Scientist: The target is the exodeoxyribonuclease 7 small subunit from Burkholderiales: MPKAPSPSSPPASEPGTPPLPANYEEAMRELEQLVVQLESGELPLEQLLAAYQRGAELLQFCNGRLEAVESQIKVLDEGMLKPWTPE

The starting nanobody, numbered sequentially rather than by an antibody scheme, is: QVQLVESGGGLVQAGGSLRLSCAASGFLFIFYSMAWFRRAPGKEREFVAAIKPLGGSTYYTDSVKGRFTISRDHAKNTVSLQMNSLRPEDTAVYYCARGLALGLSFGESRFDYWGQGTRVTVSA

The two are predicted to dock like this:
């Protein structure tokens, strides 16, 4: 069965690095796909380092976006809203 | 094959401390959020604490803030929960869980693998 176009040959494995995703949701989607590729054990050895580096970049991007949102929620809440799952 | 094995549970007096450990294997630990949940007798399982990957932020339910500390060791592939100033209401079975949950909510459905749990009993 033909495989849909995927980041299995992602720009992150090439000399030029791809830009960060436009938003949190795209970053999470790319990260999930990248983790699947890494855990499959099917990536060529020469692509492993770039894949790990891209994964770290995506995590840092996501963490930054979440921290910004958390800070804004705390300001609005004045102590009422929590950064955790509602009870 | 993914495995999460909790240890460190036991009986402790109120005011005491206990450290839980969760050994993780079979997956790329550094990319996953890890969490502790607990189930008290007769109650639903509830979120206790979570830690995001790559030295990311930690999160705690309100009732344990300031008393519990979650940490992870990437070299040993372990996540730990240091529990201080324990109270009888902390009595529960504690479960380790993993997930790729990077959002602001940590409901059970965001975690796809769970340990068998370790029992903590806090006596008055």
């Amino acid at each position: 069965m033909p495989k849909a176009p995927s980041p299995s040959s992602p720009p992150a494995s090439e000399p030029g690095t791809p830009p960060l995703p436009a938003n949190y949701e795209e970053a999470m989607r790319e990260l999930e796909q990248l983790v699947v590729q890494l855990e499959s054990g099917e990536l060529p050895l020469e692509q492993l380092l770039a894949a790990y580096q891209r994964g770290a970049e995506l995590l840092q991007f996501c963490n930054g976006r979440l921290e910004a949102v958390e800070s804004q929620i705390k300001v609005l809440d004045e102590g009422m809203l929590k950064p955790w799952t509602p009870e | 094959q993914v495995q999460l094995v909790e240890s460190g549970g036991g009986l402790v007096q109120a005011g005491g401390s206990l450290r839980l450990s969760c050994a993780a294997s079979g997956f790329l630990f550094i990319f996953y959020s890890m969490a502790w949940f607990r189930r008290a007798p007769g109650k639903e399982r509830e979120f206790v604490a979570a830690i995001k990957p790559l030295g990311g932020s930690t999160y705690y339910t309100d009732s344990v803030k300031g008393r519990f500390t979650i940490s992870r060791d990437h070299a040993k592939n372990t996540v730990s929960l240091q529990m201080n100033s324990l109270r009888p209401e902390d009595t529960a079975v504690y479960y380790c869980a993993r997930g790729l949950a990077l959002g602001l909510s940590f409901g059970e459905s965001r975690f796809d693998y769970w340990g068998q749990g370790t029992r903590v009993t806090v006596s008055a």

Where does it sit?

Colleague: On a helical surface with a hydrophobic middle and acidic edges. CDR1 covers target V35, L38, E39 and Y52, CDR2 reaches L59 and E70, and CDR3 meets Y24, M28, E32 and L66. All structures and outcomes here are computed predictions, with no assay behind them.

Scientist: Does a candidate with F31R, Y59D and G103L gain or lose affinity?

Colleague: Binder F31 nestles among target V35, L38, Y52, G55 and L59, Y59 hydrogen-bonds to target E70, and G103's backbone bonds to target Y24. It is predicted to lose affinity. No reliable pose emerges, but burying arginine in a hydrophobic patch and setting aspartate beside glutamate could both be costly.

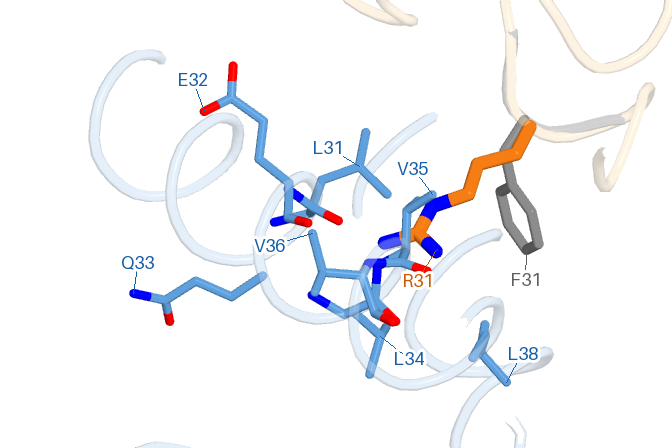
F31R overlaid on the earlier pose near target L31, V35 and L38, with the old side chain gray, the new orange and target residues blue. The close-ups each come from a single predicted structure, whose polar contacts are dashed; a bond that most other predictions lack is treated as absent in the text.

Scientist: Are Y59E, L104H and F106L likely to harm binding?

Colleague: Binder Y59 and L104 both touch target E70, L104 also meets L66, and F106 has no lasting contact. Yes, they are likely harmful. The placement is uncertain, though repulsion from E70 and a more polar neighbor for L66 are plausible causes.

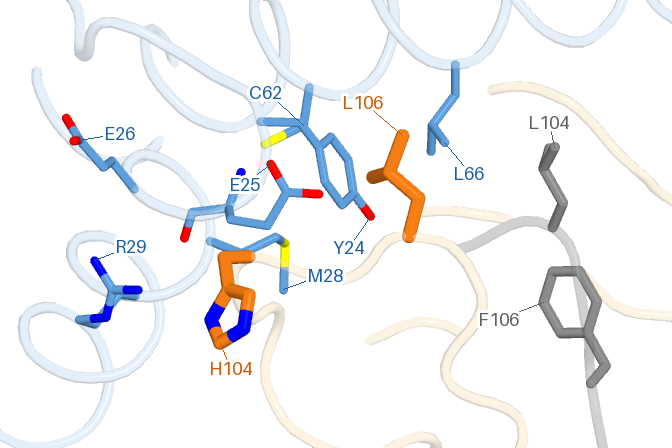
L104H and F106L overlaid on the earlier pose, with target Y24, M28 and L66.

Scientist: Would Y32K, Y59M and G107Q reinforce the interaction?

Colleague: Binder Y32 rests on target V35 and hydrogen-bonds to E39, Y59 bonds to target E70, and G107 has no regular partner. No, they likely undermine it, and the pose is unresolved. Lysine could pair with E39, but perhaps that cannot repay the loss of both tyrosines.

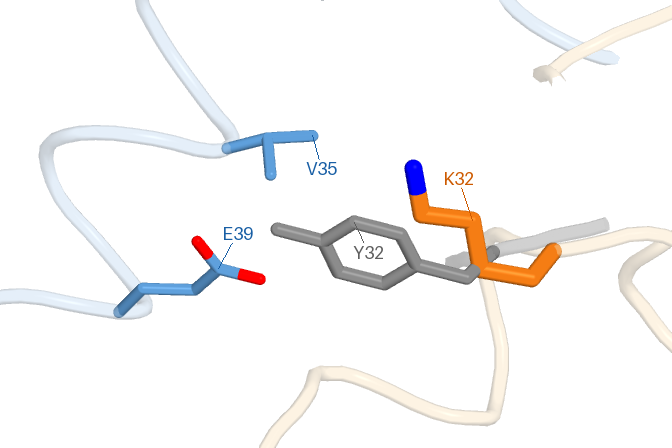
Y32K with target V35 and E39.

Scientist: Should I expect A50I, T58D and G103N to boost binding?

Colleague: Of these binder residues, only G103 holds the target, through its backbone bond to Y24. No, expect essentially no change, so the starting design stays. N103 lacks that bond and grazes target L66, binder L100 leaves target E32, and I50 and D58 make no lasting contact. The lost contacts therefore seem dispensable, unless something compensates.

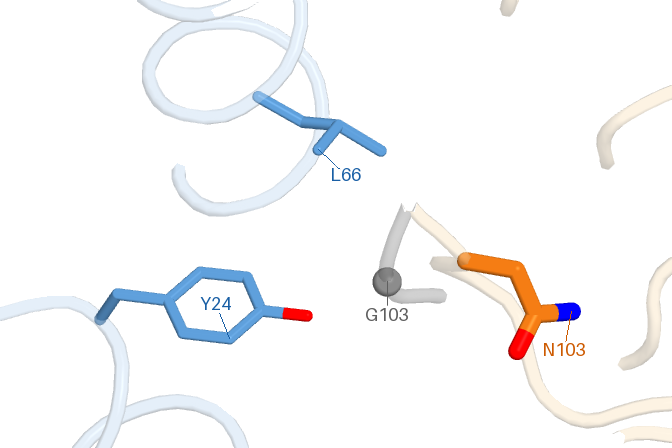
G103N with target Y24 and L66.

Scientist: I'm thinking about F27N, Y59D and G107Y. Worth it?

Colleague: Binder F27 brushes target E39, Y59 bonds to target E70, and G107 has no consistent contact. Probably not, as binding is predicted to fall. The new contacts are uncertain, but again an acid replaces the tyrosine facing E70, which may cause repulsion.

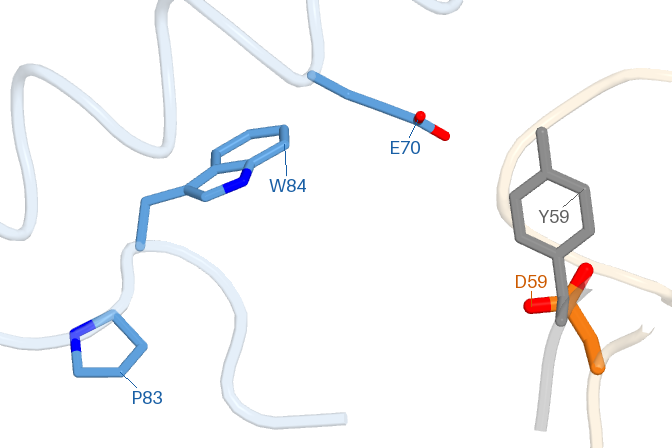
Y59D with target E70, P83 and W84.

Scientist: Does affinity rise or fall with G56R, G103E and F106S?

Colleague: Binder G56 skims target N63, G103 bonds to target Y24, and F106 has no stable partner. It is predicted to fall. No dependable pose explains why, although both glycines give way to long, charged side chains that may be hard to accommodate.

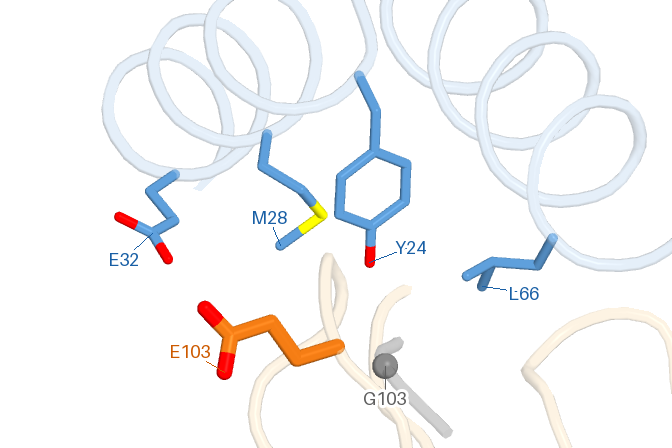
G103E overlaid on the earlier pose, with target Y24, M28, E32 and L66.

Scientist: Are M34L, K52G and L54G likely to hurt?

Colleague: Binder M34 has no lasting contact, K52 lightly meets target N63 and L66, and L54 lies against target A56 and L59. Yes, they likely hurt, and no clear pose results. Stripping both CDR2 side chains might remove too much surface, or M34L might disturb the nanobody's own packing. This candidate cannot separate the three.

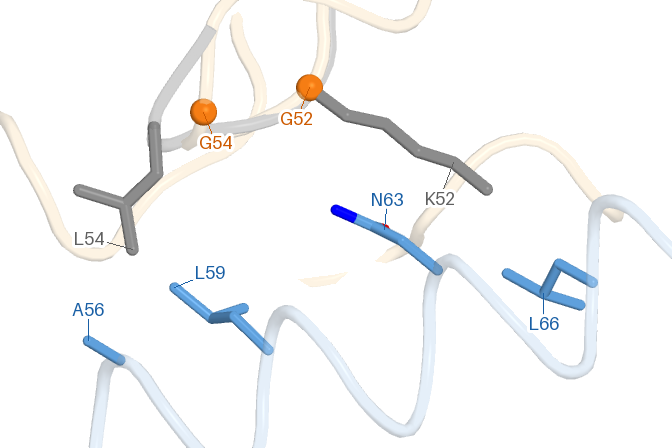
L54G and K52G overlaid on the earlier pose, with target A56, L59, N63 and L66.

Scientist: Might F31I, G103N and L104I strengthen the interaction?

Colleague: Binder F31 fills the hydrophobic patch, G103 bonds to target Y24, and L104 leans on target L66 and E70. No, it is likely weakened, with the geometry left in doubt. Since G103N was tolerated earlier, suspicion falls on the isoleucines. They are hydrophobic too, but branch next to the backbone and may fit poorly.

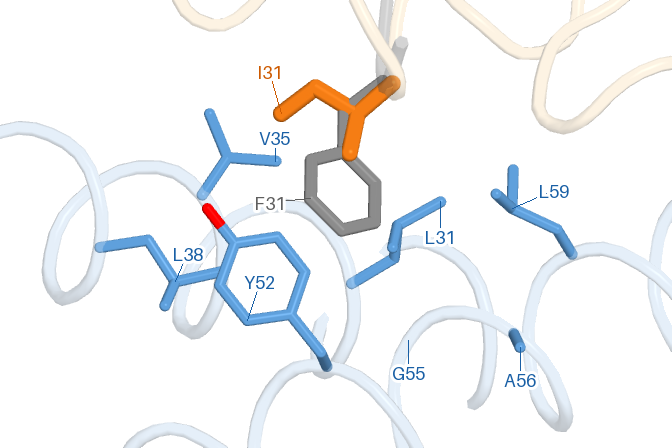
F31I with target V35, L38, Y52 and L59.

Scientist: Can I expect a boost from Y32H, L54M and L102F?

Colleague: Binder Y32 engages target V35 and E39, and L54 covers target A56 and L59. Binder L102 touches target M28 and L59, with a backbone bond to Y24. No, expect a decline. Without a trustworthy pose, I can only suggest that phenylalanine crowds the site or that histidine falls short of E39.

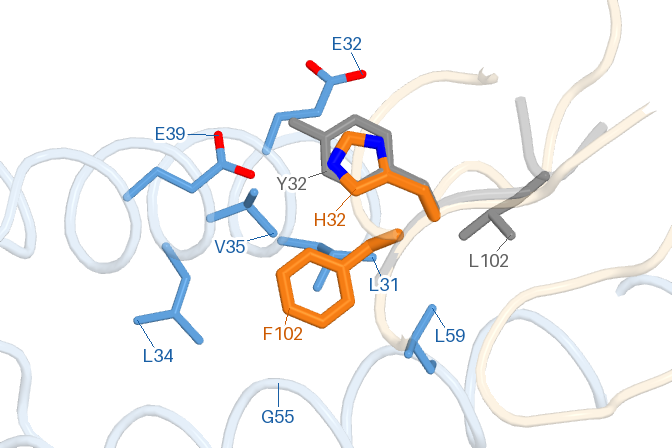
L102F and Y32H overlaid on the earlier pose, with target L31, V35, E39 and L59.

Scientist: Are F31G, K52M and L102W worth making?

Colleague: Binder F31 and L102 both meet the hydrophobic surface around target L59, while K52 grazes target N63 and L66. Probably not, since weaker binding is predicted. The nanobody finds no definite position. Glycine presumably leaves a cavity where the ring was, and tryptophan may be too large at 102.

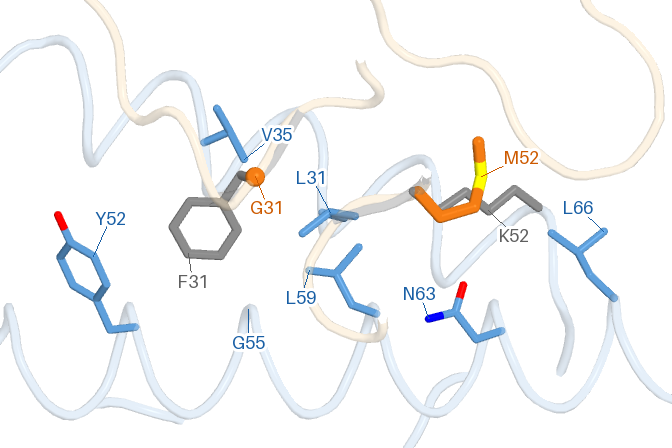
F31G and K52M overlaid on the earlier pose, with target V35, Y52, L59 and L66.

Scientist: Does the F31Y, P53N and Y59L candidate gain or lose affinity?

Colleague: Binder F31 occupies the hydrophobic patch, P53 sits against target L59, and binder Y59 bonds to target E70. It is expected to lose affinity, and its contacts cannot be assigned. A buried hydroxyl at 31, a looser CDR2 or leucine's inability to bond to E70 could each contribute.

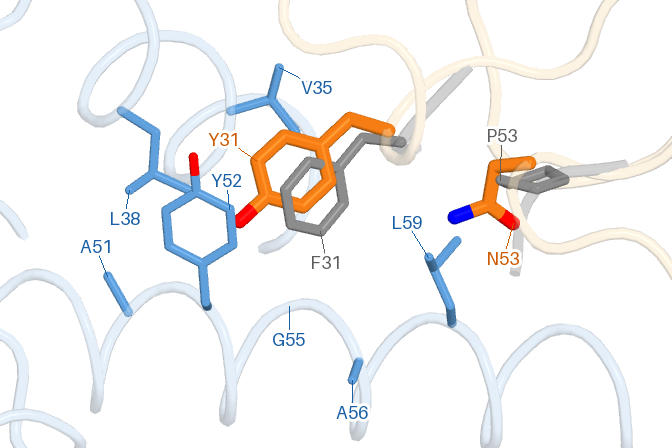
F31Y and P53N overlaid on the earlier pose, with target L38, Y52, G55 and L59.

Scientist: Would L28R, S57E and Y59M be harmful?

Colleague: Binder L28 lies against target L38, E39 and Y52, with a backbone bond to E39. Binder S57 brushes target E67, and Y59 bonds to target E70. Yes, harm is likely, so the start remains the best design so far. The pose is unreliable, but arginine may suit leucine's largely nonpolar niche poorly, and glutamate could repel E67.

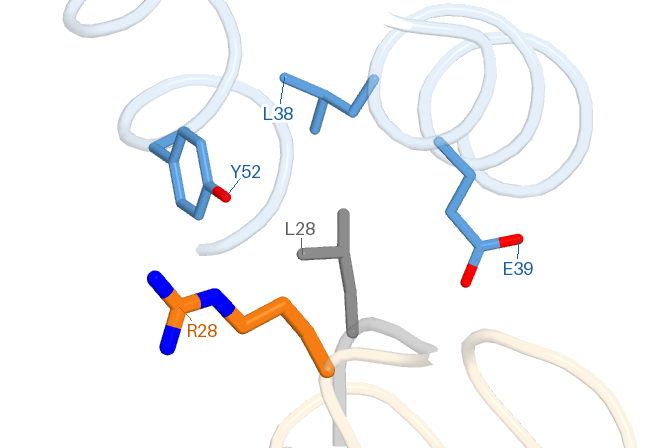
L28R overlaid on the earlier pose, with target L38, E39 and Y52.

Scientist: Is the interaction likely to be reinforced by S33T, K52R and L54G?

Colleague: Binder S33 has no lasting contact, K52 just reaches target N63 and L66, and L54 rests on target A56 and L59. Yes, it is predicted to be greatly reinforced, and all three mutations carry forward.

R52 lies against target L66 and forms a salt bridge with E70. G54 only skims target L59 and N63, but the backbone of neighboring P53 gains a hydrogen bond to N63. T33 still has no regular partner. Arginine's longer reach plausibly secures the acidic edge, while glycine may let the loop settle closer. L54G also appeared in a losing candidate, so its company seems to matter, and no mutation earns sole credit.

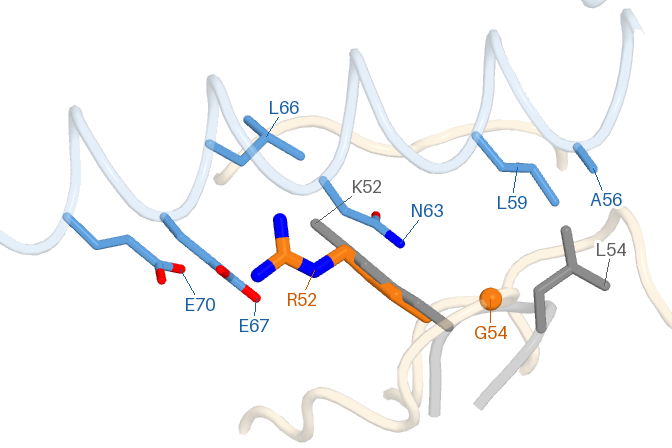
K52R and L54G with target L59, N63, L66 and E70.

Scientist: On that design, should I expect L100F, L102V and G103P to boost binding?

Colleague: Binder L100 touches target E32, and the backbones of L102 and G103 bond to target Y24. Yes, a boost is likely, and this becomes the best design so far.

F100 spreads across target M28, L31, E32 and V35. V102 keeps the Y24 bond and meets target C62 and L66. P103, which has no backbone NH to donate, only brushes Y24 and L66. Elsewhere, binder G54's backbone bonds to target N63, S57 bonds to target E67, and L104 trades target E70 for Y24. Together, a broader ring, a smaller neighbor and a stiffer loop may seat the nanobody better.

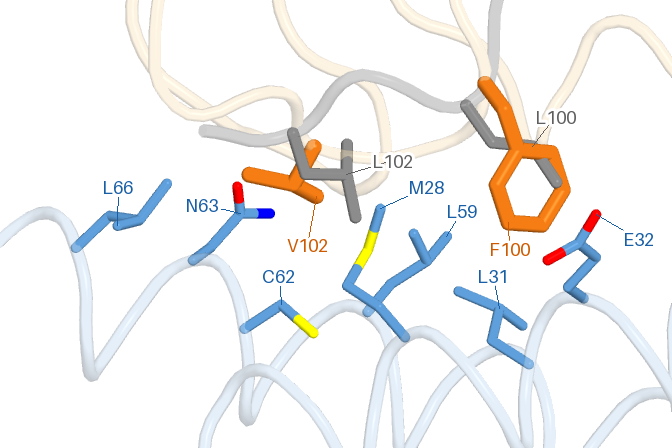
L102V and L100F with target M28, L31, E32, C62 and L66.

Scientist: How about G99V, F100L and G107P? Worth it?

Colleague: Binder F100 covers target M28, L31, E32 and V35, while neither glycine has a lasting contact. Not for binding, as little change is expected, and the mutations are not kept. L100 touches only target E32 and V35, binder Y32 slips off V35, and V99 and P107 gain no steady partner. The ring at 100 may thus be optional, unless the other mutations offset its loss.

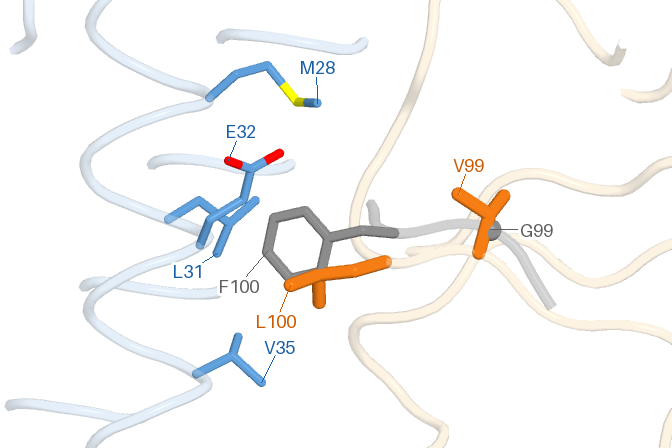
F100L and G99V with target M28, L31, E32 and V35.

Scientist: Do R52N, S57H and V102L gain or lose affinity against the best design so far?

Colleague: Binder R52 holds target L66 and E70, S57 bonds to target E67, and V102 meets target Y24, C62 and L66. A large loss is predicted, with no credible pose. Asparagine cannot form the salt bridge, and histidine may disrupt the E67 bond. Leucine served at 102 earlier, though it might fit the altered loop less well.

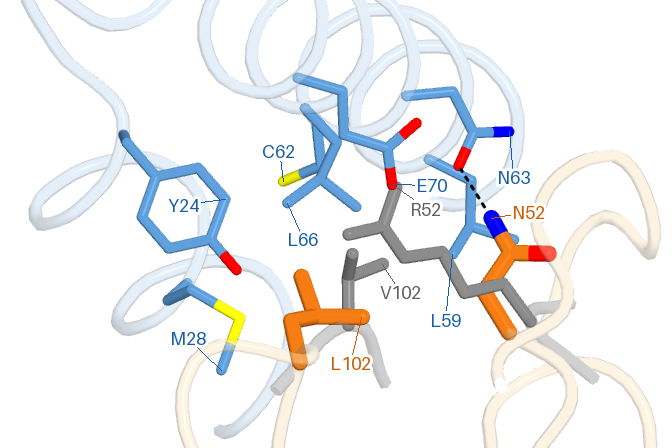
V102L and R52N with target Y24, C62, L66 and E70.

Scientist: Which design is best overall?

Colleague: The one carrying S33T, K52R, L54G, L100F, L102V and G103P, which has a confidently modelled interface and is predicted to bind far better than the start: QVQLVESGGGLVQAGGSLRLSCAASGFLFIFYTMAWFRRAPGKEREFVAAIRPGGGSTYYTDSVKGRFTISRDHAKNTVSLQMNSLRPEDTAVYYCARGFAVPLSFGESRFDYWGQGTRVTVSA

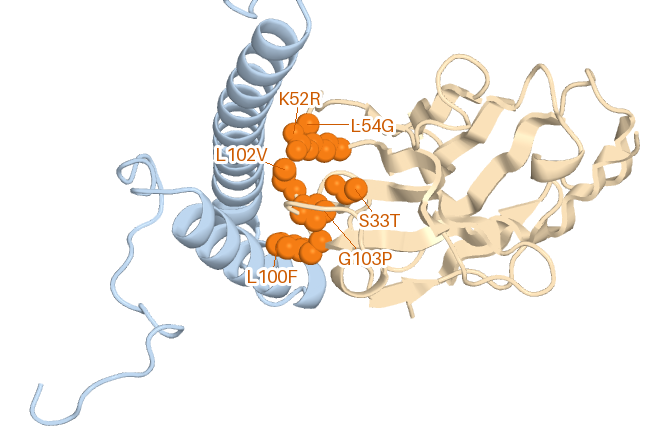
The final complex, with the target pale blue, the binder pale orange and side chains that differ from the start as orange spheres.

Scientist: So what does this target want from a binder?

Colleague: The predictions favor a hydrophobic center with polar bonds around it, though mutations always came in groups, so individual roles are inferred. In CDR1, they favor keeping L28, I30 and F31 on the patch around target Y52, with binder Y32 bonding to target E39. In CDR2, they favor arginine at 52 and tyrosine at 59 for target E70, serine at 57 for E67, and proline and glycine at 53 and 54, whose backbones reach N63. In CDR3, they favor phenylalanine or leucine at 100, a compact valine at 102 followed by proline, and leucine at 104 against target Y24 and L66.

They argue against acids facing target E67 or E70, charges in the hydrophobic patch and large aromatics at 102. Every candidate that replaced binder F31 or Y59, or removed the positive charge at 52, is predicted to bind worse.